# Shaping a nanobody against an ArsR-family regulator

The target was an ArsR-family DNA-binding transcriptional regulator from Verrucomicrobiota, possibly a single domain of it.

Target sequence: MKQYEHPELDSVDIANVLQALADPCRLQIVRHLLESPEQEFACNEFPIEGAKATRSHHFQILRGAGIIRTRVDGTKCMTSLRREELDQRFPGLVAFLTQSAASPASV

Starting nanobody (VHH): QVQLQESGGGLVQAGGSLRLSCAASGNISSFFLMGWYRQAPGKEREFVAGILRGRLIYADSVKGRFTISRDNAKNTVYLQMNSLKPEDTAVYYCAALGRSDMKFYWGQGTQVTVSS

All structures and binding outcomes here were predicted by computer, and none was measured. Residues are numbered sequentially along each chain, without an antibody numbering scheme.

The site was largely helical and hydrophobic. The binder's framework residues Tyr37, Phe47 and Trp106 covered target Ala15, Leu18, Gln19 and Ala22, while CDR2 met Ile14. CDR1 lay against target Leu18, Leu93 and Phe96, and CDR3 reached from Leu21 and Leu27 to Arg31, Leu34 and the stretch between Phe96 and Ser100.

Each mutant was built from, and compared with, the best design so far, called the baseline.

## 1. F32M+I57W+F104W

Predicted binding with F32M+I57W+F104W worsened greatly. In CDR1, Phe32 had rested on target Leu93 and Phe96, whereas methionine only grazed Phe96. In CDR2, Trp57 kept target Ile14 but traded Ala15 for Leu18. In CDR3, Trp104 hydrogen-bonded to the backbone of target Leu21 and stayed on Ala22, but lost the packing against Leu21 and Leu27.

The binder also shifted on the target. The two bulky tryptophans may have displaced it, although no single mutation could be blamed. The starting design remained the baseline.

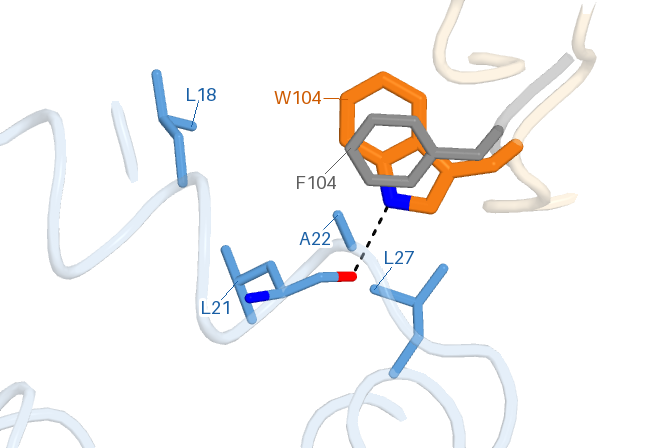
F104W near target Leu18, Leu21, Ala22 and Leu27, with the old side chain gray, the new one orange and target residues blue. Only one of the repeated predictions is pictured each time, with dashes for its possible hydrogen bonds; some don't hold up in repeat predictions, and the text doesn't count them.

## 2. D101N

Modelled engagement of the target intensified with D101N. This CDR3 mutation replaced a carboxylate with a neutral amide of similar size. Asp101 had only brushed target Arg31; asparagine brushed both Arg31 and Ser100, and the binder's Met102 gained packing on target Ala101.

An aspartate that forms no salt bridge can be costly to shield from water, which might explain the preference, but the contact changes were small. D101N entered the baseline.

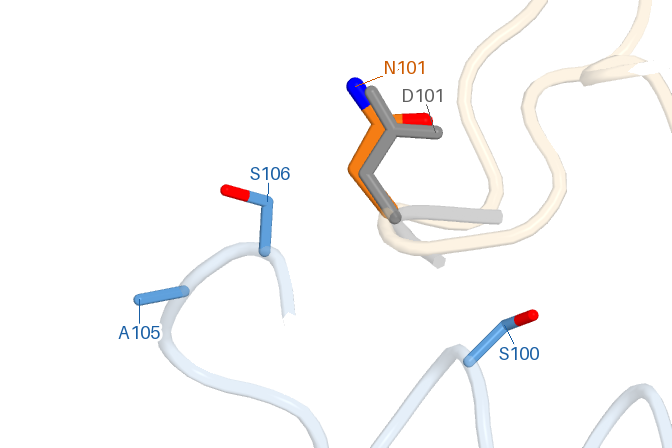
D101N beside target Ser100, Ala105 and Ser106.

## 3. F32Y

Against the baseline, F32Y roughly tied on predicted affinity. The CDR1 ring, now carrying a hydroxyl, still lay on target Phe96 but left Leu93. The binder's Arg99 also lost its packing on target Phe96, and Met102 lost target Leu34. These losses carried no evident cost, and the baseline kept Phe32.

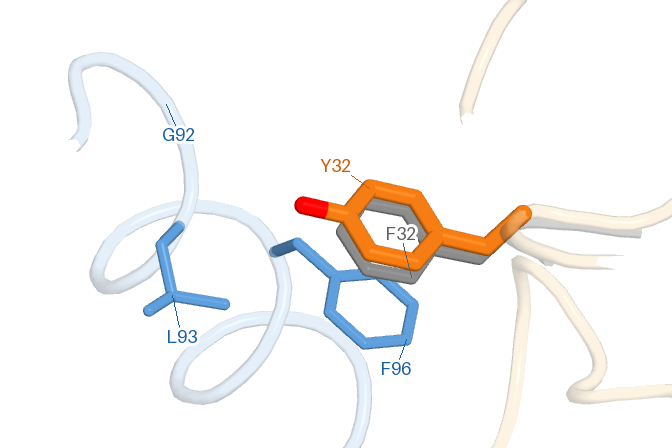
F32Y near target Gly92, Leu93 and Phe96.

## 4. S100I+N101D+F104L

The computed effect of S100I+N101D+F104L on affinity was severely detrimental. No reliable bound arrangement emerged, so new contacts could not be assigned. The mutations enlarged the binder's lightly engaged Ser100, restored the less favored aspartate at 101, and removed the aromatic ring that had covered target Leu21, Ala22 and Leu27. This mutant could not separate the three CDR3 changes, and it was discarded.

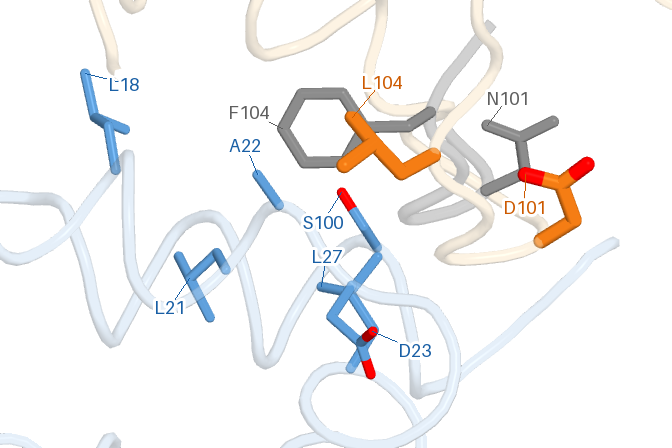
F104L and N101D with target Leu18, Leu21, Ala22, Asp23, Leu27 and Ser100.

## 5. L33I

All told, the L33I mutant was predicted to bind more weakly. Both leucine and isoleucine at this CDR1 position packed against target Leu18, and the mutant even added contacts, from binder Phe32 to target Leu97 and from binder Arg53 to target Phe96. The contacts therefore did not explain the decline. Isoleucine branches closer to the backbone, which may have fitted less well. Leu33 stayed.

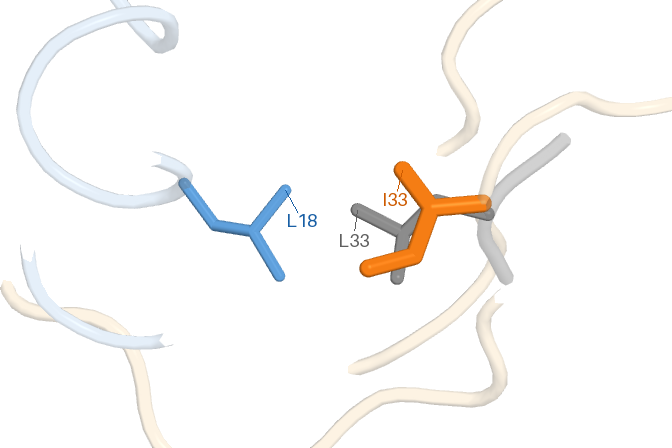
L33I next to target Leu18.

## 6. Y58D

Once Y58D was in the sequence, expected affinity was essentially unchanged. Tyrosine and aspartate alike made only glancing contact with target Ala15, and the binder's Met102 slipped off target Ala101. Tolerance of so different a side chain suggested that this CDR2 position was peripheral. The baseline retained Tyr58.

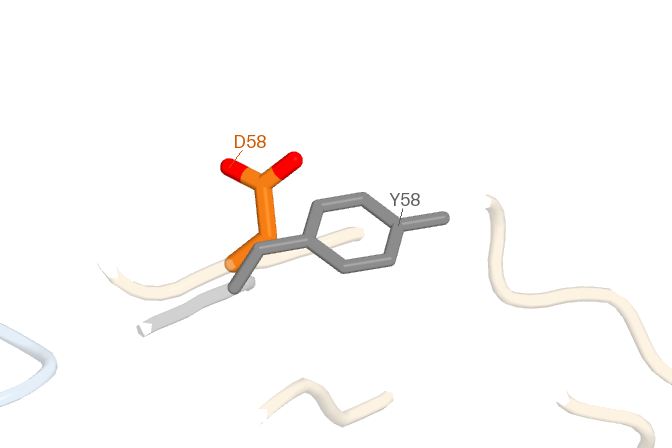
Y58D, with no target residue close enough to be drawn.

## 7. L33V

Predicted binding with L33V worsened. Valine still met target Leu18, so again no lost contact accounted for the result. Valine is smaller than isoleucine, but both branch at the beta carbon, and their shared outcome suggested that leucine's shape mattered beyond its hydrophobicity. The mutation was dropped.

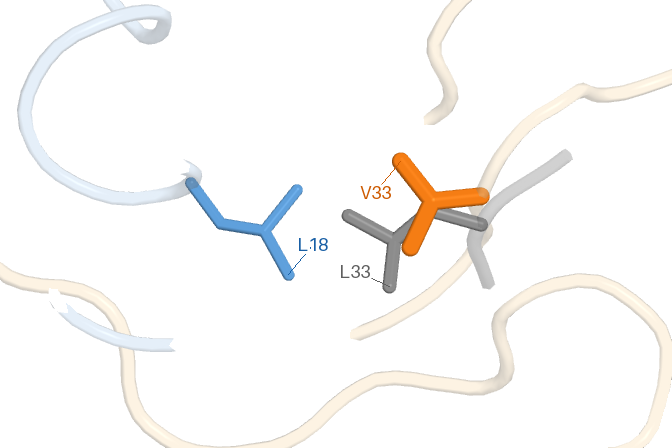
L33V next to target Leu18.

## 8. R99Y

Computed engagement of the target persisted about unchanged with R99Y. Like arginine, tyrosine at this CDR3 position packed on target Phe96 and used its backbone to hydrogen-bond to target Ser100. Either side chain offers a broad packing surface, and the positive charge appeared dispensable. The baseline kept Arg99.

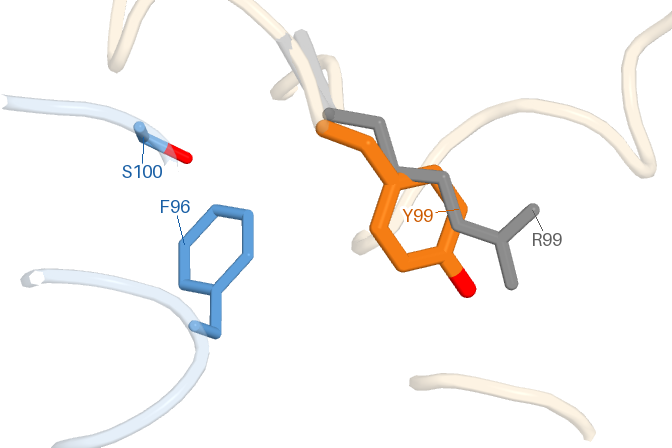
R99Y with target Phe96 and Ser100.

## 9. L97F

Against the baseline, L97F won on predicted affinity. The binder's Leu97, in CDR3, had packed only on target Phe96. Phenylalanine reached target Leu27 and Leu97 as well, while the binder's Met102 gave up its own contact with target Leu97. The larger nonpolar ring probably filled the space among these hydrophobic side chains more completely. L97F joined D101N in the baseline.

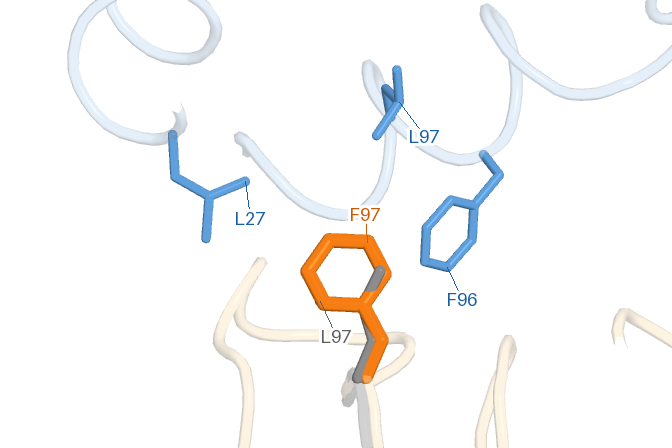
L97F with target Leu27, Phe96 and Leu97.

## 10. F97Y

The modelled effect of F97Y on affinity was strongly detrimental. Tyrosine kept target Phe96 and Leu97 but lost Leu27. The binder's Met102 also lost target Leu27, along with its backbone hydrogen bond to target Arg31.

The only chemical difference was a hydroxyl, which found no hydrogen-bonding partner on the target. It may have been too polar or too bulky for this hydrophobic recess. Phe97 was retained.

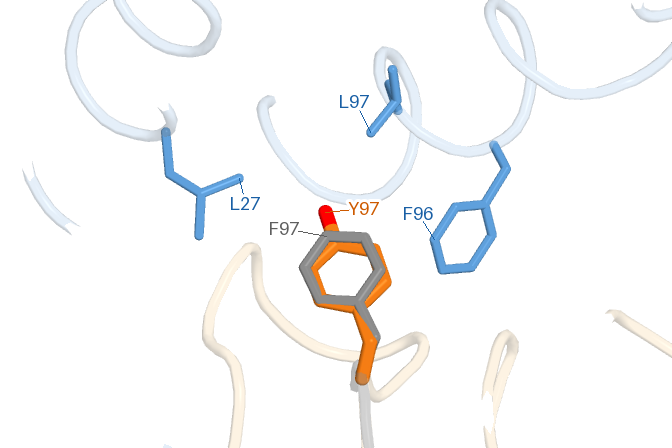
F97Y with target Leu27, Phe96 and Leu97.

## 11. L52V

All told, the L52V mutant was expected to bind much as the baseline did. Shortening this CDR2 side chain replaced packing on target Ile14 with a faint contact to Leu18. Elsewhere, the backbone of binder Gly98 gained a hydrogen bond to target Ser100, and Met102 left target Leu27. Either these changes balanced or the Ile14 contact contributed little. Leu52 stayed.

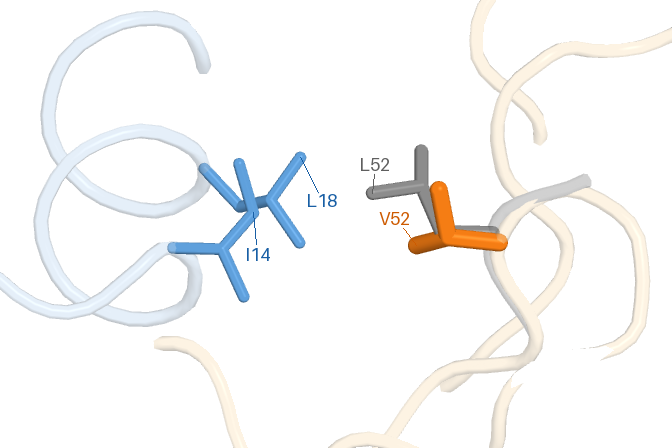
L52V near target Ile14 and Leu18.

## 12. F104L

Once F104L was in the sequence, predicted affinity was far lower. Phe104 had spanned target Leu21, Ala22 and Leu27, and with leucine the binder had no dependable placement. Leucine is hydrophobic too, so the ring's size and flat face were probably what this patch required.

This mutation alone could thus have accounted for the outcome of mutant 4, though that did not show its companions to be harmless. The baseline was unchanged.

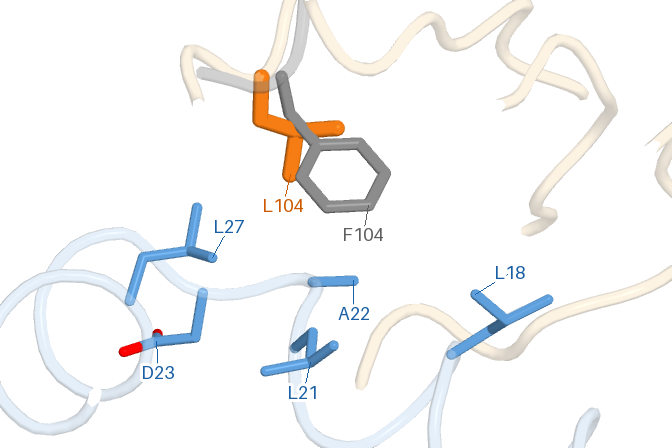
F104L with target Leu18, Leu21, Ala22, Asp23 and Leu27.

## 13. M102T

Modelled binding with M102T worsened sharply. From CDR3, methionine had extended across target Leu27, Val30, Arg31, Leu34, Ser100 and Ala101. Threonine preserved the backbone hydrogen bond to Arg31 and added a bond to the backbone of Ala101, but no longer packed on Val30, Leu34 or Ala101. The new polar contact apparently could not repay the lost hydrophobic reach. Met102 was kept.

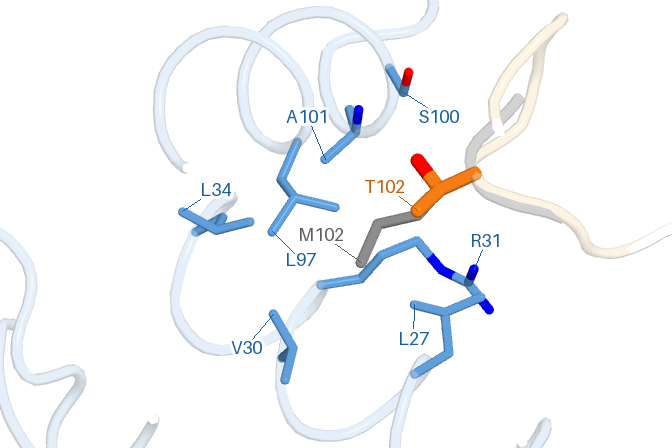
M102T with target Leu27, Val30, Arg31, Leu34, Leu97, Ser100 and Ala101.

## 14. F32Y+R53Q+Y105W

Predicted engagement of the target intensified with F32Y+R53Q+Y105W. As before, Tyr32 held target Phe96 and released Leu93. In CDR2, Arg53 had skimmed target Pro91, Gly92 and Leu93, whereas glutamine made no persistent contact. Neither tyrosine nor tryptophan at CDR3 position 105 consistently touched the target.

The gains appeared elsewhere. The binder's Asn101 formed a hydrogen bond to target Arg31 and a backbone-to-backbone bond with target Ser103, while Met102 lost its backbone bond to Arg31. This suggested an indirect adjustment of CDR3. F32Y alone had been neutral on an earlier baseline, and no single mutation could be credited. All three were carried forward.

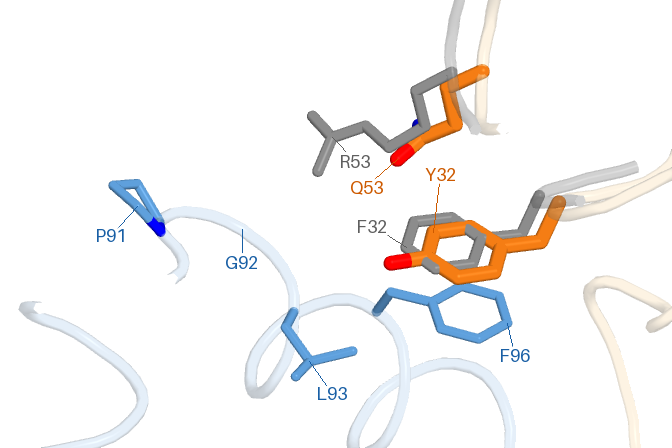
F32Y and R53Q near target Pro91, Gly92, Leu93 and Phe96.

## 15. M102W

Against the new baseline, M102W lost on computed affinity. Tryptophan retained methionine's packing partners, added target Leu27 and Leu97, and hydrogen-bonded to the backbone of Leu27. However, the backbone bond from position 102 to target Ser100 disappeared. The binder's Asn101 also lost its bonds to target Arg31 and Ser100, and Arg99 left target Phe96.

The rigid indole seemed to gain its contacts at its neighbors' expense. Methionine, longer than threonine and more pliable than tryptophan, stayed.

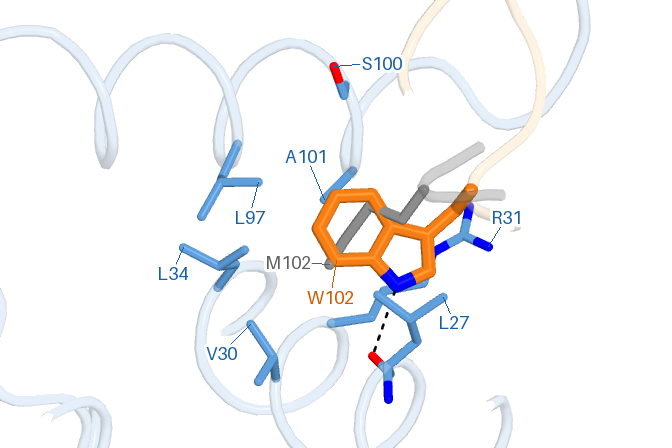
M102W with target Leu27, Val30, Arg31, Leu34, Leu97, Ser100 and Ala101.

## 16. F97T

The expected effect of F97T on affinity was heavily detrimental. In this baseline, phenylalanine packed on target Phe96 and Leu97; threonine scarcely reached Phe96. The binder's Met102 took up target Leu97, but Arg99 lost target Phe96, and Asn101 lost its bonds to target Arg31 and Ser100.

A small polar residue probably left the recess underfilled and the loop poorly supported. Together with the leucine and tyrosine results, this pointed to a need for nonpolar bulk. Phe97 remained.

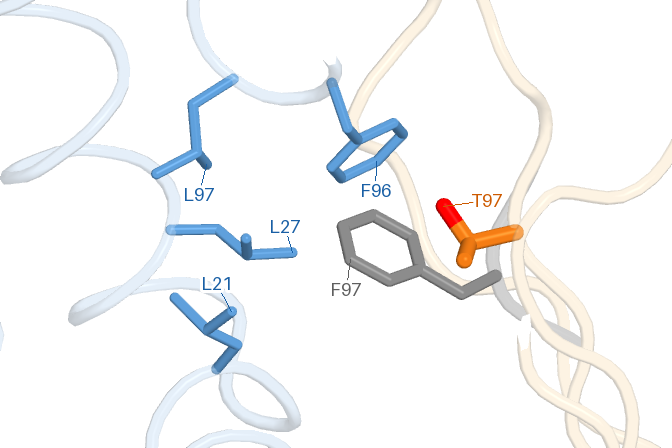
F97T with target Leu21, Leu27, Phe96 and Leu97.

## 17. Y32S+Y58I+N101G

All told, the Y32S+Y58I+N101G mutant was predicted to bind more weakly. Ser32 still met target Phe96, though without a ring, and Ile58 lost tyrosine's slight contact with target Ala15. Gly101 kept the backbone bonds to target Ser100 and Ser103 and now bonded to Arg31 through its backbone, but no longer packed on Pro104. Binder Glu46 gained target Gln19, while Arg99 lost target Phe96.

Reduced packing or a more flexible CDR3 could have been responsible, but the mutations were not separated. None was adopted.

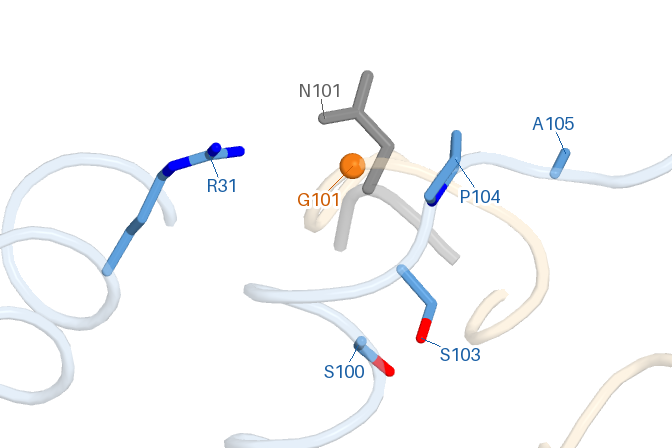
N101G with target Arg31, Ser100, Ser103, Pro104 and Ala105.

## The final design and what the target favors

The best design was mutant 14, which carried F32Y+R53Q+L97F+D101N+Y105W relative to the start. Its predicted binding was far better than that of the starting nanobody, and its interface was modelled with confidence.

Final sequence: QVQLQESGGGLVQAGGSLRLSCAASGNISSFYLMGWYRQAPGKEREFVAGILQGRLIYADSVKGRFTISRDNAKNTVYLQMNSLKPEDTAVYYCAAFGRSNMKFWWGQGTQVTVSS

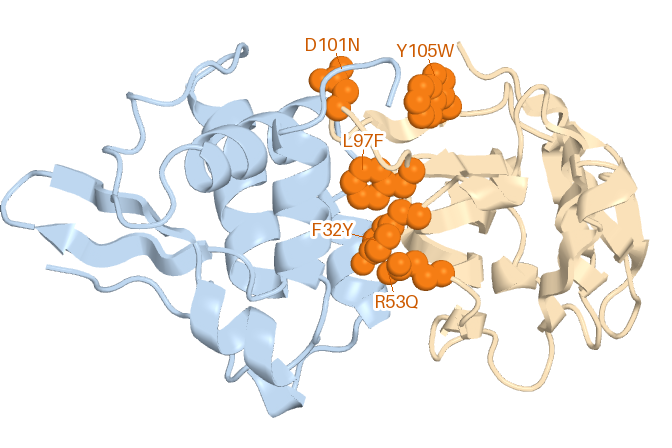
The final complex, with the target pale blue, the binder pale orange and the side chains that differ from the start as orange spheres.

The predictions favored a hydrophobic core supplied by CDR3: phenylalanine at 97 against target Phe96 and Leu97, flexible methionine at 102 across target Val30, Arg31 and Leu34, and phenylalanine at 104 over target Leu21, Ala22 and Leu27. Beside this core, they preferred neutral asparagine to aspartate at 101, where it ultimately bonded to target Arg31, Ser100 and Ser103. In CDR1, they favored leucine at 33 against target Leu18.

Framework Tyr37, Phe47 and Trp106 covered the target's surface from Ala15 to Ala22 but were never varied. Nor was binder Asp60, which remained near the like charge of target Asp13. Binder positions 32, 52, 58 and 99 each tolerated the one substitution tested there alone.

The changes to avoid, according to the predictions, were beta-branched residues at 33, hydroxyl-bearing residues at 97, threonine or tryptophan at 102, and loss of the ring at 104. Close-fitting nonpolar side chains appeared to matter more to this target than additional contacts as such.